The target is a cupin type-2 domain-containing protein from Burkholderiales.

Target sequence: MDAARKQGQSGAVYDIVSRVRLVEERNYRVTQITMQGDQRSPWHVHTEIEDLFYITAGVLRITQHNPPETREIHAGESFSIQAKRPHFIEVADKRTVSFLLIQGYGQCDFNVVEDPNQPMTNGDT

Starting nanobody, numbered sequentially like the target: EVQLVESGGGLVQTGDSLRLSCAASGSISSNSIMAWFRQAPGKQRELVARVLNRSRTNYADFAKVRFTISRDTAKQTVYLQMSSLRPEDTAVYYCAVDLNEDDYWGQGTQVTVSS

A model of the two together, with the target as the first chain:
């Protein structure tokens, strides 16, 4: 019985165009990401690390909670999300956005959580 | 290390149903994203369905009517119920999980639908 194969470039399960890990170290990592159209992450939280976004092309919309905040980040700009803040990211204008995601310092995790503004119901949403 | 163990594939006839299962060994969060993809000979791998959290799902257009994805968080298992199978559903079906922003894939299970 073979172990699961890692395929870090596809981003297919996350539903993004591409995800390329440029740096992978014990306490931080740097990832190049491209998203398009209606692609977005689920609501999620990191327990230890901060996210630093640096936009290289297009516009990324970042929505956070605790407290609620929505920002649009343009090419050449950066924005960081503190650990423990629930958030999601999305393409702001239904076009294409590319960015670097720098995560650290600490153990990287990814915990999908419920939308803090809208409790989930059973079935398709 | 995560291991994905797929089962339920096989040879069936047009109109049959199959249920695919994929159990993850090793610890995965109930908040991870699990999915089924398929790849027919000579074609690119394509999404069939994904479970984004406990109840949110996302389907490819061809799968919306005939296929149902579900997840048993306690067993760390994702299922794909396929109904009204057609020869064009013939493919290797892959289980996948996004864990800590890395994709992990099973070896695939062959589904062959004869006319």
């Amino acid at each position: 019985m073979d172990a699961a194969r890692k395929q870090g470039q596809s981003g297919a399960v996350y539903d993004i165009v591409s995800r390329v890990r440029l740096v992978e170290e014990r306490n931080y990592r740097v990832t190049q990401i491209t998203m398009q159209g209606d692609q977005r992450s689920p609501w999620h939280v990191h327990t230890e690390i901060e996210d630093l976004f640096y936009i290289t092309a297009g516009v990324l919309r970042i929505t956070q909670h605790n407290p609620p905040e929505t920002r649009e980040i343009h090419a050449g700009e950066s924005f960081s999300i503190q650990a423990k803040r629930p958030h999601f990211i999305e393409v702001a204008d239904k076009r294409t956005v590319s960015f670097l995601l720098i995560q650290g310092y600490g153990q990287c995790d990814f915990n999908v959580v419920e939308d803090p503004n809208q409790p989930m119901t059973n079935g398709d949403t | 290390e995560v291991q994905l163990v797929e089962s339920g594939g096989g040879l069936v006839q047009t109109g049959d149903s199959l249920r695919l299962s994929c159990a993850a060994s090793g610890s995965i969060s109930s908040n991870s994203i699990m999915a089924w993809f398929r790849q027919a000979p000579g074609k690119q791998r394509e999404l069939v369905a994904r479970v984004l959290n406990r109840s949110r799902t996302n389907y490819a257009d061809f799968a919306k009517v005939r296929f149902t994805i579900s997840r048993d968080t306690a067993k760390q298992t994702v299922y794909l119920q396929m109904s009204s199978l057609r020869p064009e559903d013939t493919a290797v079906y892959y289980c996948a999980v996004d864990l800590n922003e890395d994709d992990y894939w099973g070896q695939g299970t062959q589904v062959t639908v004869s006319s």

All structures and outcomes here come from computation rather than measurement, so real binding may differ.

## Trial 1: L52F + N100D

In the binder's CDR2, L52 only grazes target V112. N100, in CDR3, lies against target D109 and hydrogen bonds with R29 and the backbone of F110.

The variant ranks lower than the starting design, which remains the parent. Its placement is too uncertain to read contacts from. A new carboxylate beside the target's acidic D109 could be unfavorable, but the bulkier ring at position 52 may also contribute.

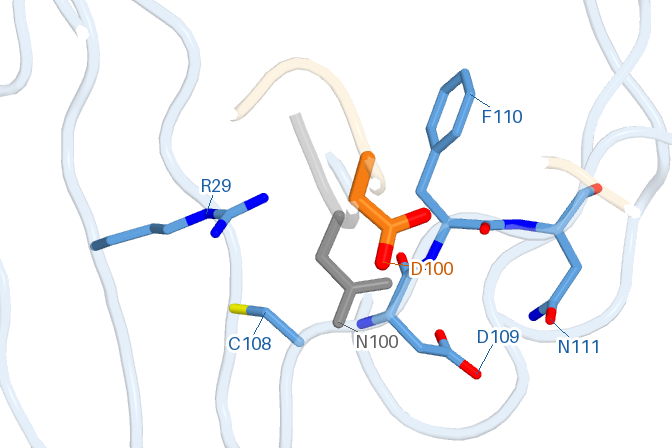
N100D near target R29, D109 and F110, with the variant overlaid on the earlier pose, the old side chain in gray, the new in orange and target residues in blue. These views use one predicted model apiece and draw its polar contacts as dashes; the discussion ignores those that don't recur across predictions.

## Trial 2: D103L

The binder's D103, in CDR3, forms a salt bridge with target R19 and hydrogen bonds to S10 and the backbones of Q7, A12 and V13. It also rests against V13.

Leucine here ranks lower, with no reliable docking arrangement. It is close to aspartate in shape but has neither the charge nor the side-chain oxygens, which probably leaves the target's polar groups short of partners.

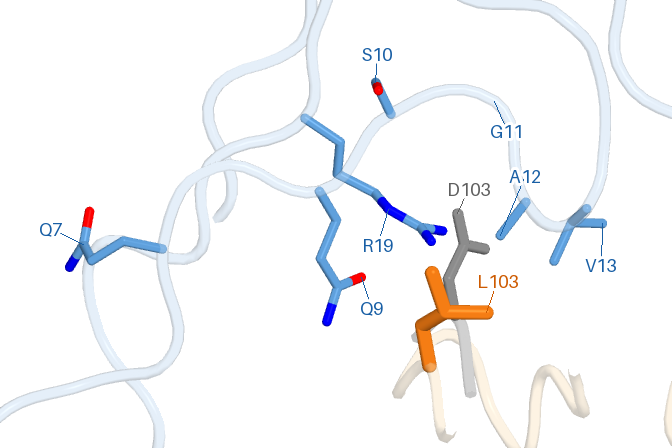
D103L with target Q7, S10, A12, V13 and R19.

## Trial 3: N31K

In CDR1, N31 sits against target N111 and V112. It hydrogen bonds to the V112 backbone through both its main chain and its side chain.

The ranking is essentially unchanged, and the parent stays. Lysine gives up the side-chain hydrogen bond but keeps the packing and the main-chain bond, which suggests that these are enough to hold this spot.

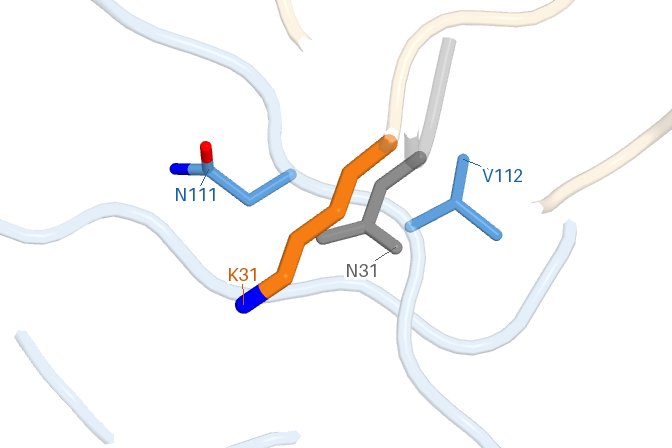
N31K beside target N111 and V112.

## Trial 4: D98W + Y104Q

Both changes are in CDR3. D98 contacts target V13 and Y14 and pairs with the charge of R19, while Y104 leans on target K6.

This pair ranks about level with the parent and is not kept. The binder settles in a shifted position, with W98 against target V13, R19 and F110 and Q104 lacking a consistent partner. Binder N31 and N53 add contacts with target N111, while I33 leaves P42 and F37 leaves V13. The broad tryptophan ring may make up for the lost salt bridge, though the two changes cannot be separated.

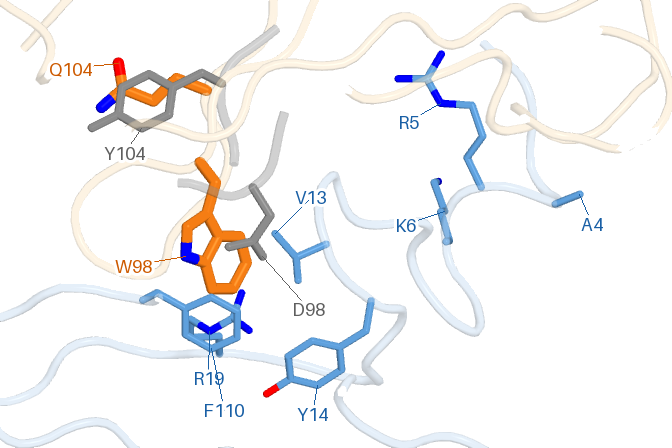
D98W + Y104Q with target K6, V13, Y14, R19 and F110.

## Trial 5: D98Q

This time the binder's D98, the partner of target R19 and neighbor of V13 and Y14, changes alone.

The design ranks far lower, and the model finds no dependable placement. Glutamine offers neither aspartate's negative charge nor tryptophan's large packing surface. One reading of both trials is that this position needs one or the other, although Y104Q complicates the comparison.

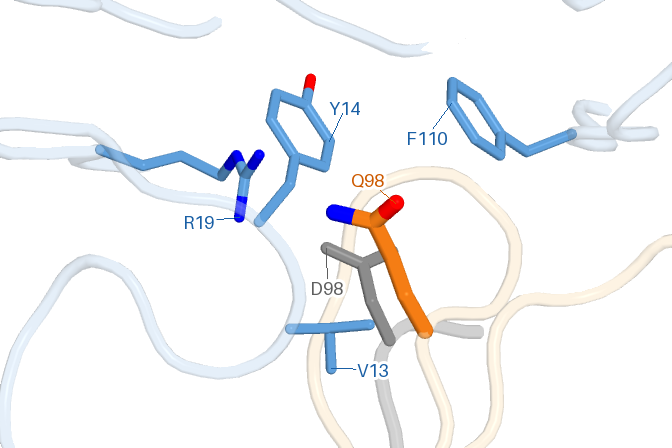
D98Q among target V13, Y14, R19 and F110.

## Trial 6: R50F + N53Q

R50, in CDR2, forms a salt bridge with target D15 and hydrogen bonds to the backbones of A12 and V13. Nearby, binder N53 brushes target V112, V113 and E114.

Together the changes rank far lower, leaving the binding geometry unresolved. Phenylalanine can replace neither arginine's charge nor its hydrogen bonds, making R50F the more obvious suspect. The longer side chain at position 53 could share the blame.

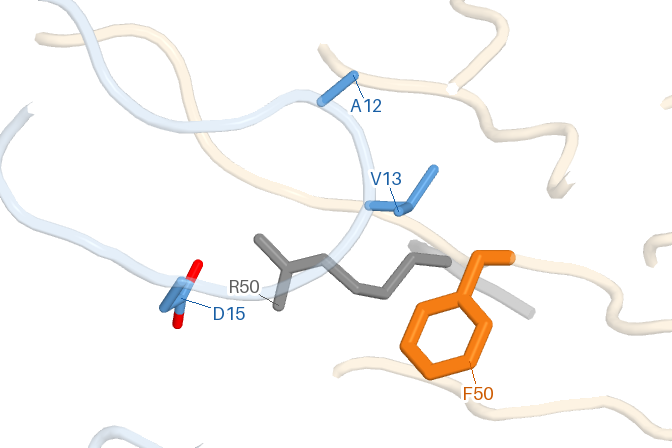
R50F facing target A12, V13 and D15.

## Trial 7: S32N + L99V

S32, in CDR1, makes only glancing contact with target V112. L99, in CDR3, has no regular partner on the target.

The pair ranks higher and becomes the parent. Neither new residue touches the target consistently, but their surroundings adjust. Binder N100 gains hydrogen bonds to target R29 and the C108 backbone while losing the one to F110. Binder D98 and W105 lose packing on target Y14 and V13, respectively. The benefit may come indirectly through loop shape, and it cannot be assigned to either change alone.

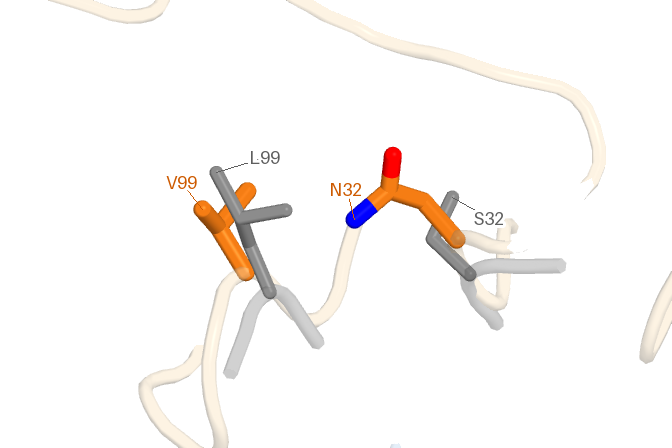
S32N + L99V, with no target residue close enough to be drawn.

## Trial 8: S55G + D102G

S55, in CDR2, skims target E114, M120 and D124. D102, in CDR3, forms salt bridges with target K6 and R21.

With both glycines, the design ranks lower. G55 has no lasting contact, and G102 only just reaches target R19 and R21. The binder shifts, gaining packing on target Y14 but losing the main-chain bond between its N31 and target V112. Lost charge pairing and floppier loops are both plausible causes.

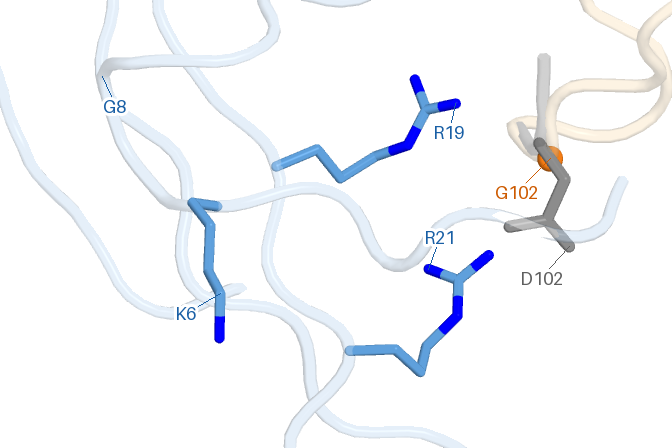
D102G with target K6, R19 and R21.

## Trial 9: N31H

In the current parent, binder N31 still lies against target N111 and keeps its main-chain bond to V112, but its side chain no longer bonds to V112.

Histidine ranks higher and is carried forward. It preserves both contacts and restores a side-chain hydrogen bond to the V112 backbone. That bond may help, but lysine lost it earlier at no clear cost, so the fit of the flat ring against N111 could matter too.

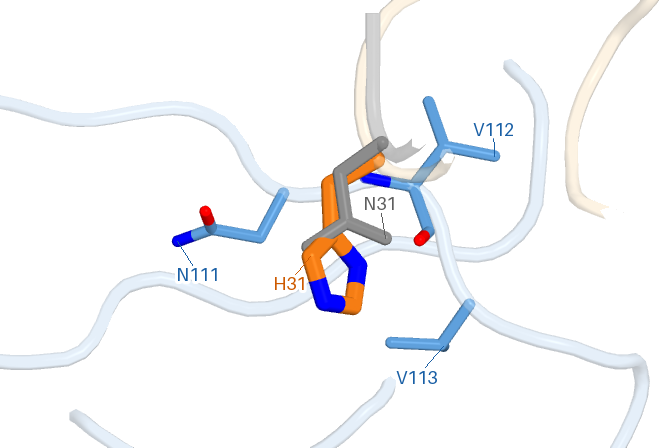
N31H alongside target N111, V112 and V113.

## Trial 10: S55G

The binder's S55 now hydrogen bonds to target E114, and here it is replaced on its own.

The result ranks far lower. Glycine makes no sustained contact, and the binder moves. Its R54 picks up a salt bridge with target E114 and its N53 meets V112, but H31 loses its hold on N111 and V112. Both trials with S55G break the main-chain bond at position 31, suggesting that serine helps position CDR1 as well as CDR2.

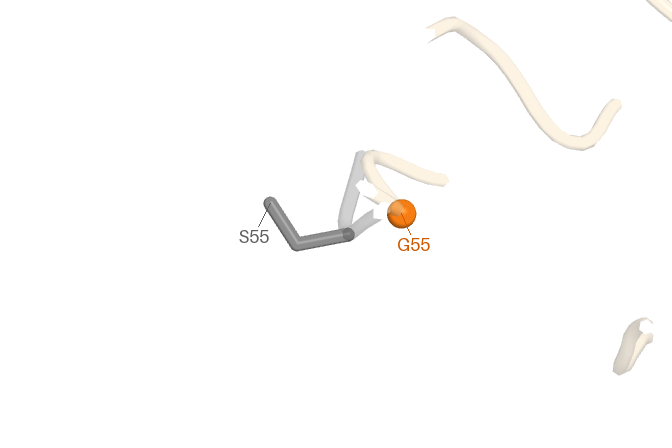
S55G, with the old binder overlaid on the new pose and no target residue near enough to be drawn.

## Trial 11: N53T

In the parent's CDR2, N53 hydrogen bonds to target E114 and the backbone of V113.

This change ranks higher, giving a new parent. T53 keeps a hydrogen bond to E114 and trades the backbone bond for packing against V113 and E114. Binder N100 also settles against target C108. Threonine's hydroxyl and methyl group seem well matched to a surface where an acid sits beside a valine.

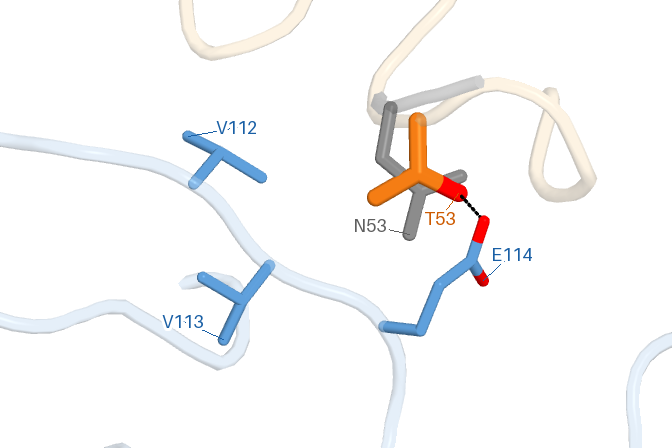
N53T next to target V112, V113 and E114.

## Trial 12: I33A + L52I

I33, in CDR1, nestles against a nonpolar patch formed by target V13, P42 and V112. Binder L52 sits at the fringe, lightly touching P42 and V112.

The combination ranks lower than the parent. A33 contacts only target Y14, while I52 stays as peripheral as leucine was. Binder D103 regains a salt bridge with target R19, but this does not rescue the design. The lost hydrophobic packing at position 33 looks the likelier cause.

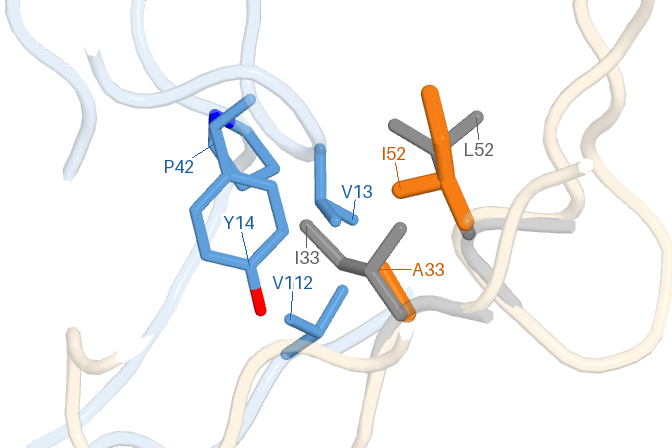
I33A + L52I with target V13, Y14, P42 and V112.

## Trial 13: L52Y + N100D

Binder L52 is on the edge of target P42 and V112. Binder N100 now hydrogen bonds to target R29 and to the backbones of C108 and D109, packing against both of the latter.

The variant ranks far lower. Y52 rests on P42. D100 keeps its main-chain bond to R29 and its contact with D109, and bonds to the F110 backbone, but loses asparagine's other bonds. The salt bridge from binder D98 to target R19 also disappears.

Aspartate lacks the amide that can donate hydrogen bonds to backbone carbonyls, and it brings like charge toward D109. Still, both N100D trials also put an aromatic ring at position 52, so either change could be responsible.

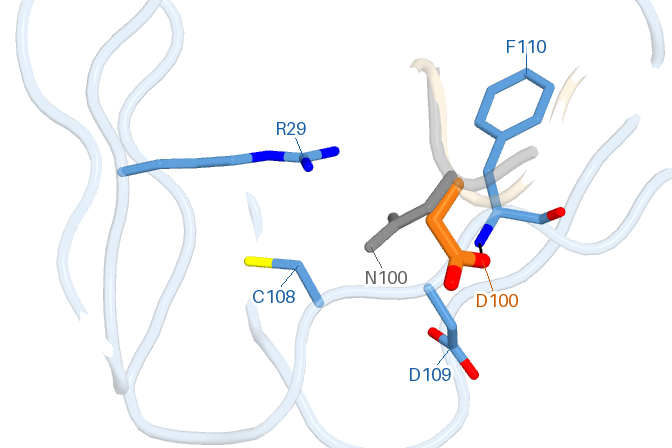
N100D with target R29, C108, D109 and F110.

## Trial 14: I33A

Binder I33, which contacts target V13, P42 and V112, is now shortened with L52 left in place.

Alanine alone ranks lower. Again it touches only Y14, and packing on that target residue passes from binder E101 to D98. This change is enough to explain the drop in trial 12, probably because a methyl group cannot span the nonpolar patch.

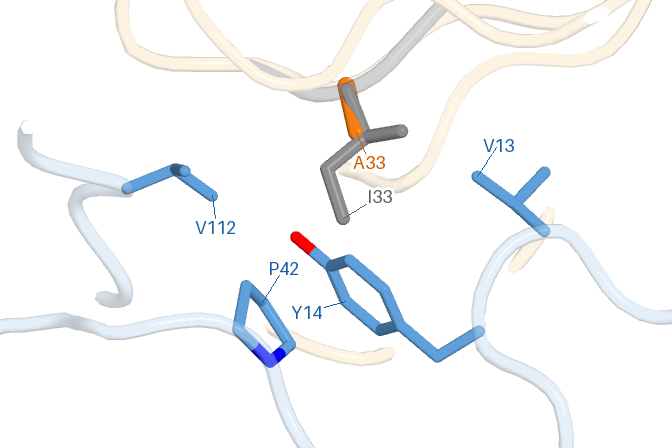
I33A among target V13, Y14, P42 and V112.

## Trial 15: H31T + D103V

In CDR1, H31 lies on target N111 and bonds to the V112 backbone. In CDR3, D103 rests on target V13 and hydrogen bonds to its backbone.

The design ranks far lower and has no trustworthy docked structure. Valine, like leucine earlier, cannot make aspartate's side-chain hydrogen bonds, so the result fits a need for polarity at position 103. Losing the histidine ring may add to the damage.

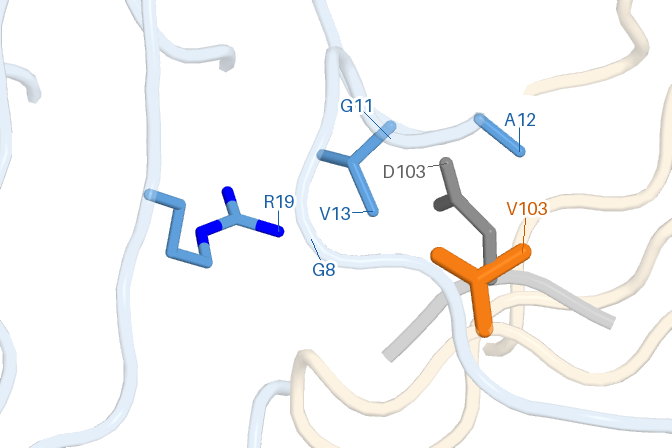
D103V near target A12, V13 and R19.

## Trial 16: L52I

The binder's L52, in light contact with target P42 and V112, is swapped for its isomer alone.

There is little difference in rank, and the parent is retained. I52 makes the same marginal contacts, as might be expected from a conservative change at the rim. Binder D98 loses its salt bridge with target R19 without an evident penalty, so that bond is not always decisive.

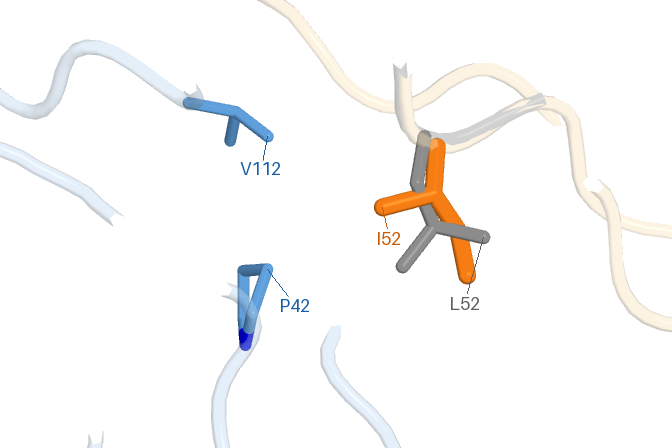
L52I beside target P42 and V112.

## What this target wants

The best design comes from trial 11 and carries N31H + S32N + N53T + L99V. It ranks far higher than the start, and its predicted interface is moderately confident.

Final sequence: EVQLVESGGGLVQTGDSLRLSCAASGSISSHNIMAWFRQAPGKQRELVARVLTRSRTNYADFAKVRFTISRDTAKQTVYLQMSSLRPEDTAVYYCAVDVNEDDYWGQGTQVTVSS

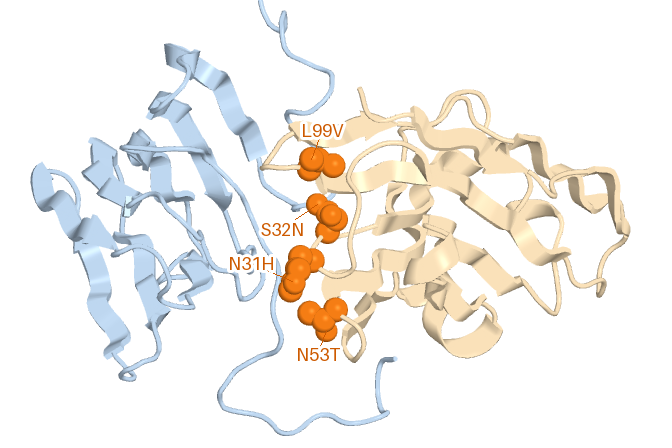
The final complex, with the target in pale blue, the binder in pale orange and side chains that differ from the start as orange spheres.

Along the target stretch from N111 to E114, the predictions favor close packing combined with hydrogen bonds. Binder H31 engages N111 and the V112 backbone, while the small hydroxyl side chains of T53 and S55 meet E114.

Around target V13, they favor hydrophobic bulk with polar partners for the backbone. Binder I33 spans V13, P42 and V112, with framework F37 on A12 and V13. Binder R50 and D103 hydrogen bond to the V13 backbone.

Facing the target's R19, R21 and R29, the favored CDR3 is acidic, with salt bridges from D98, D102 and E101, respectively, although E101 was never varied. Neutral N100 fits beside the acidic target D109. The accompanying N32 and V99 appear to act indirectly.

The predictions argue against alanine at binder position 33, glycine at 55, glutamine at 98 and aliphatic residues at 103. Replacing R50 or D102, making position 100 acidic and putting an aromatic ring at 52 also look risky, but each was tested only alongside another change.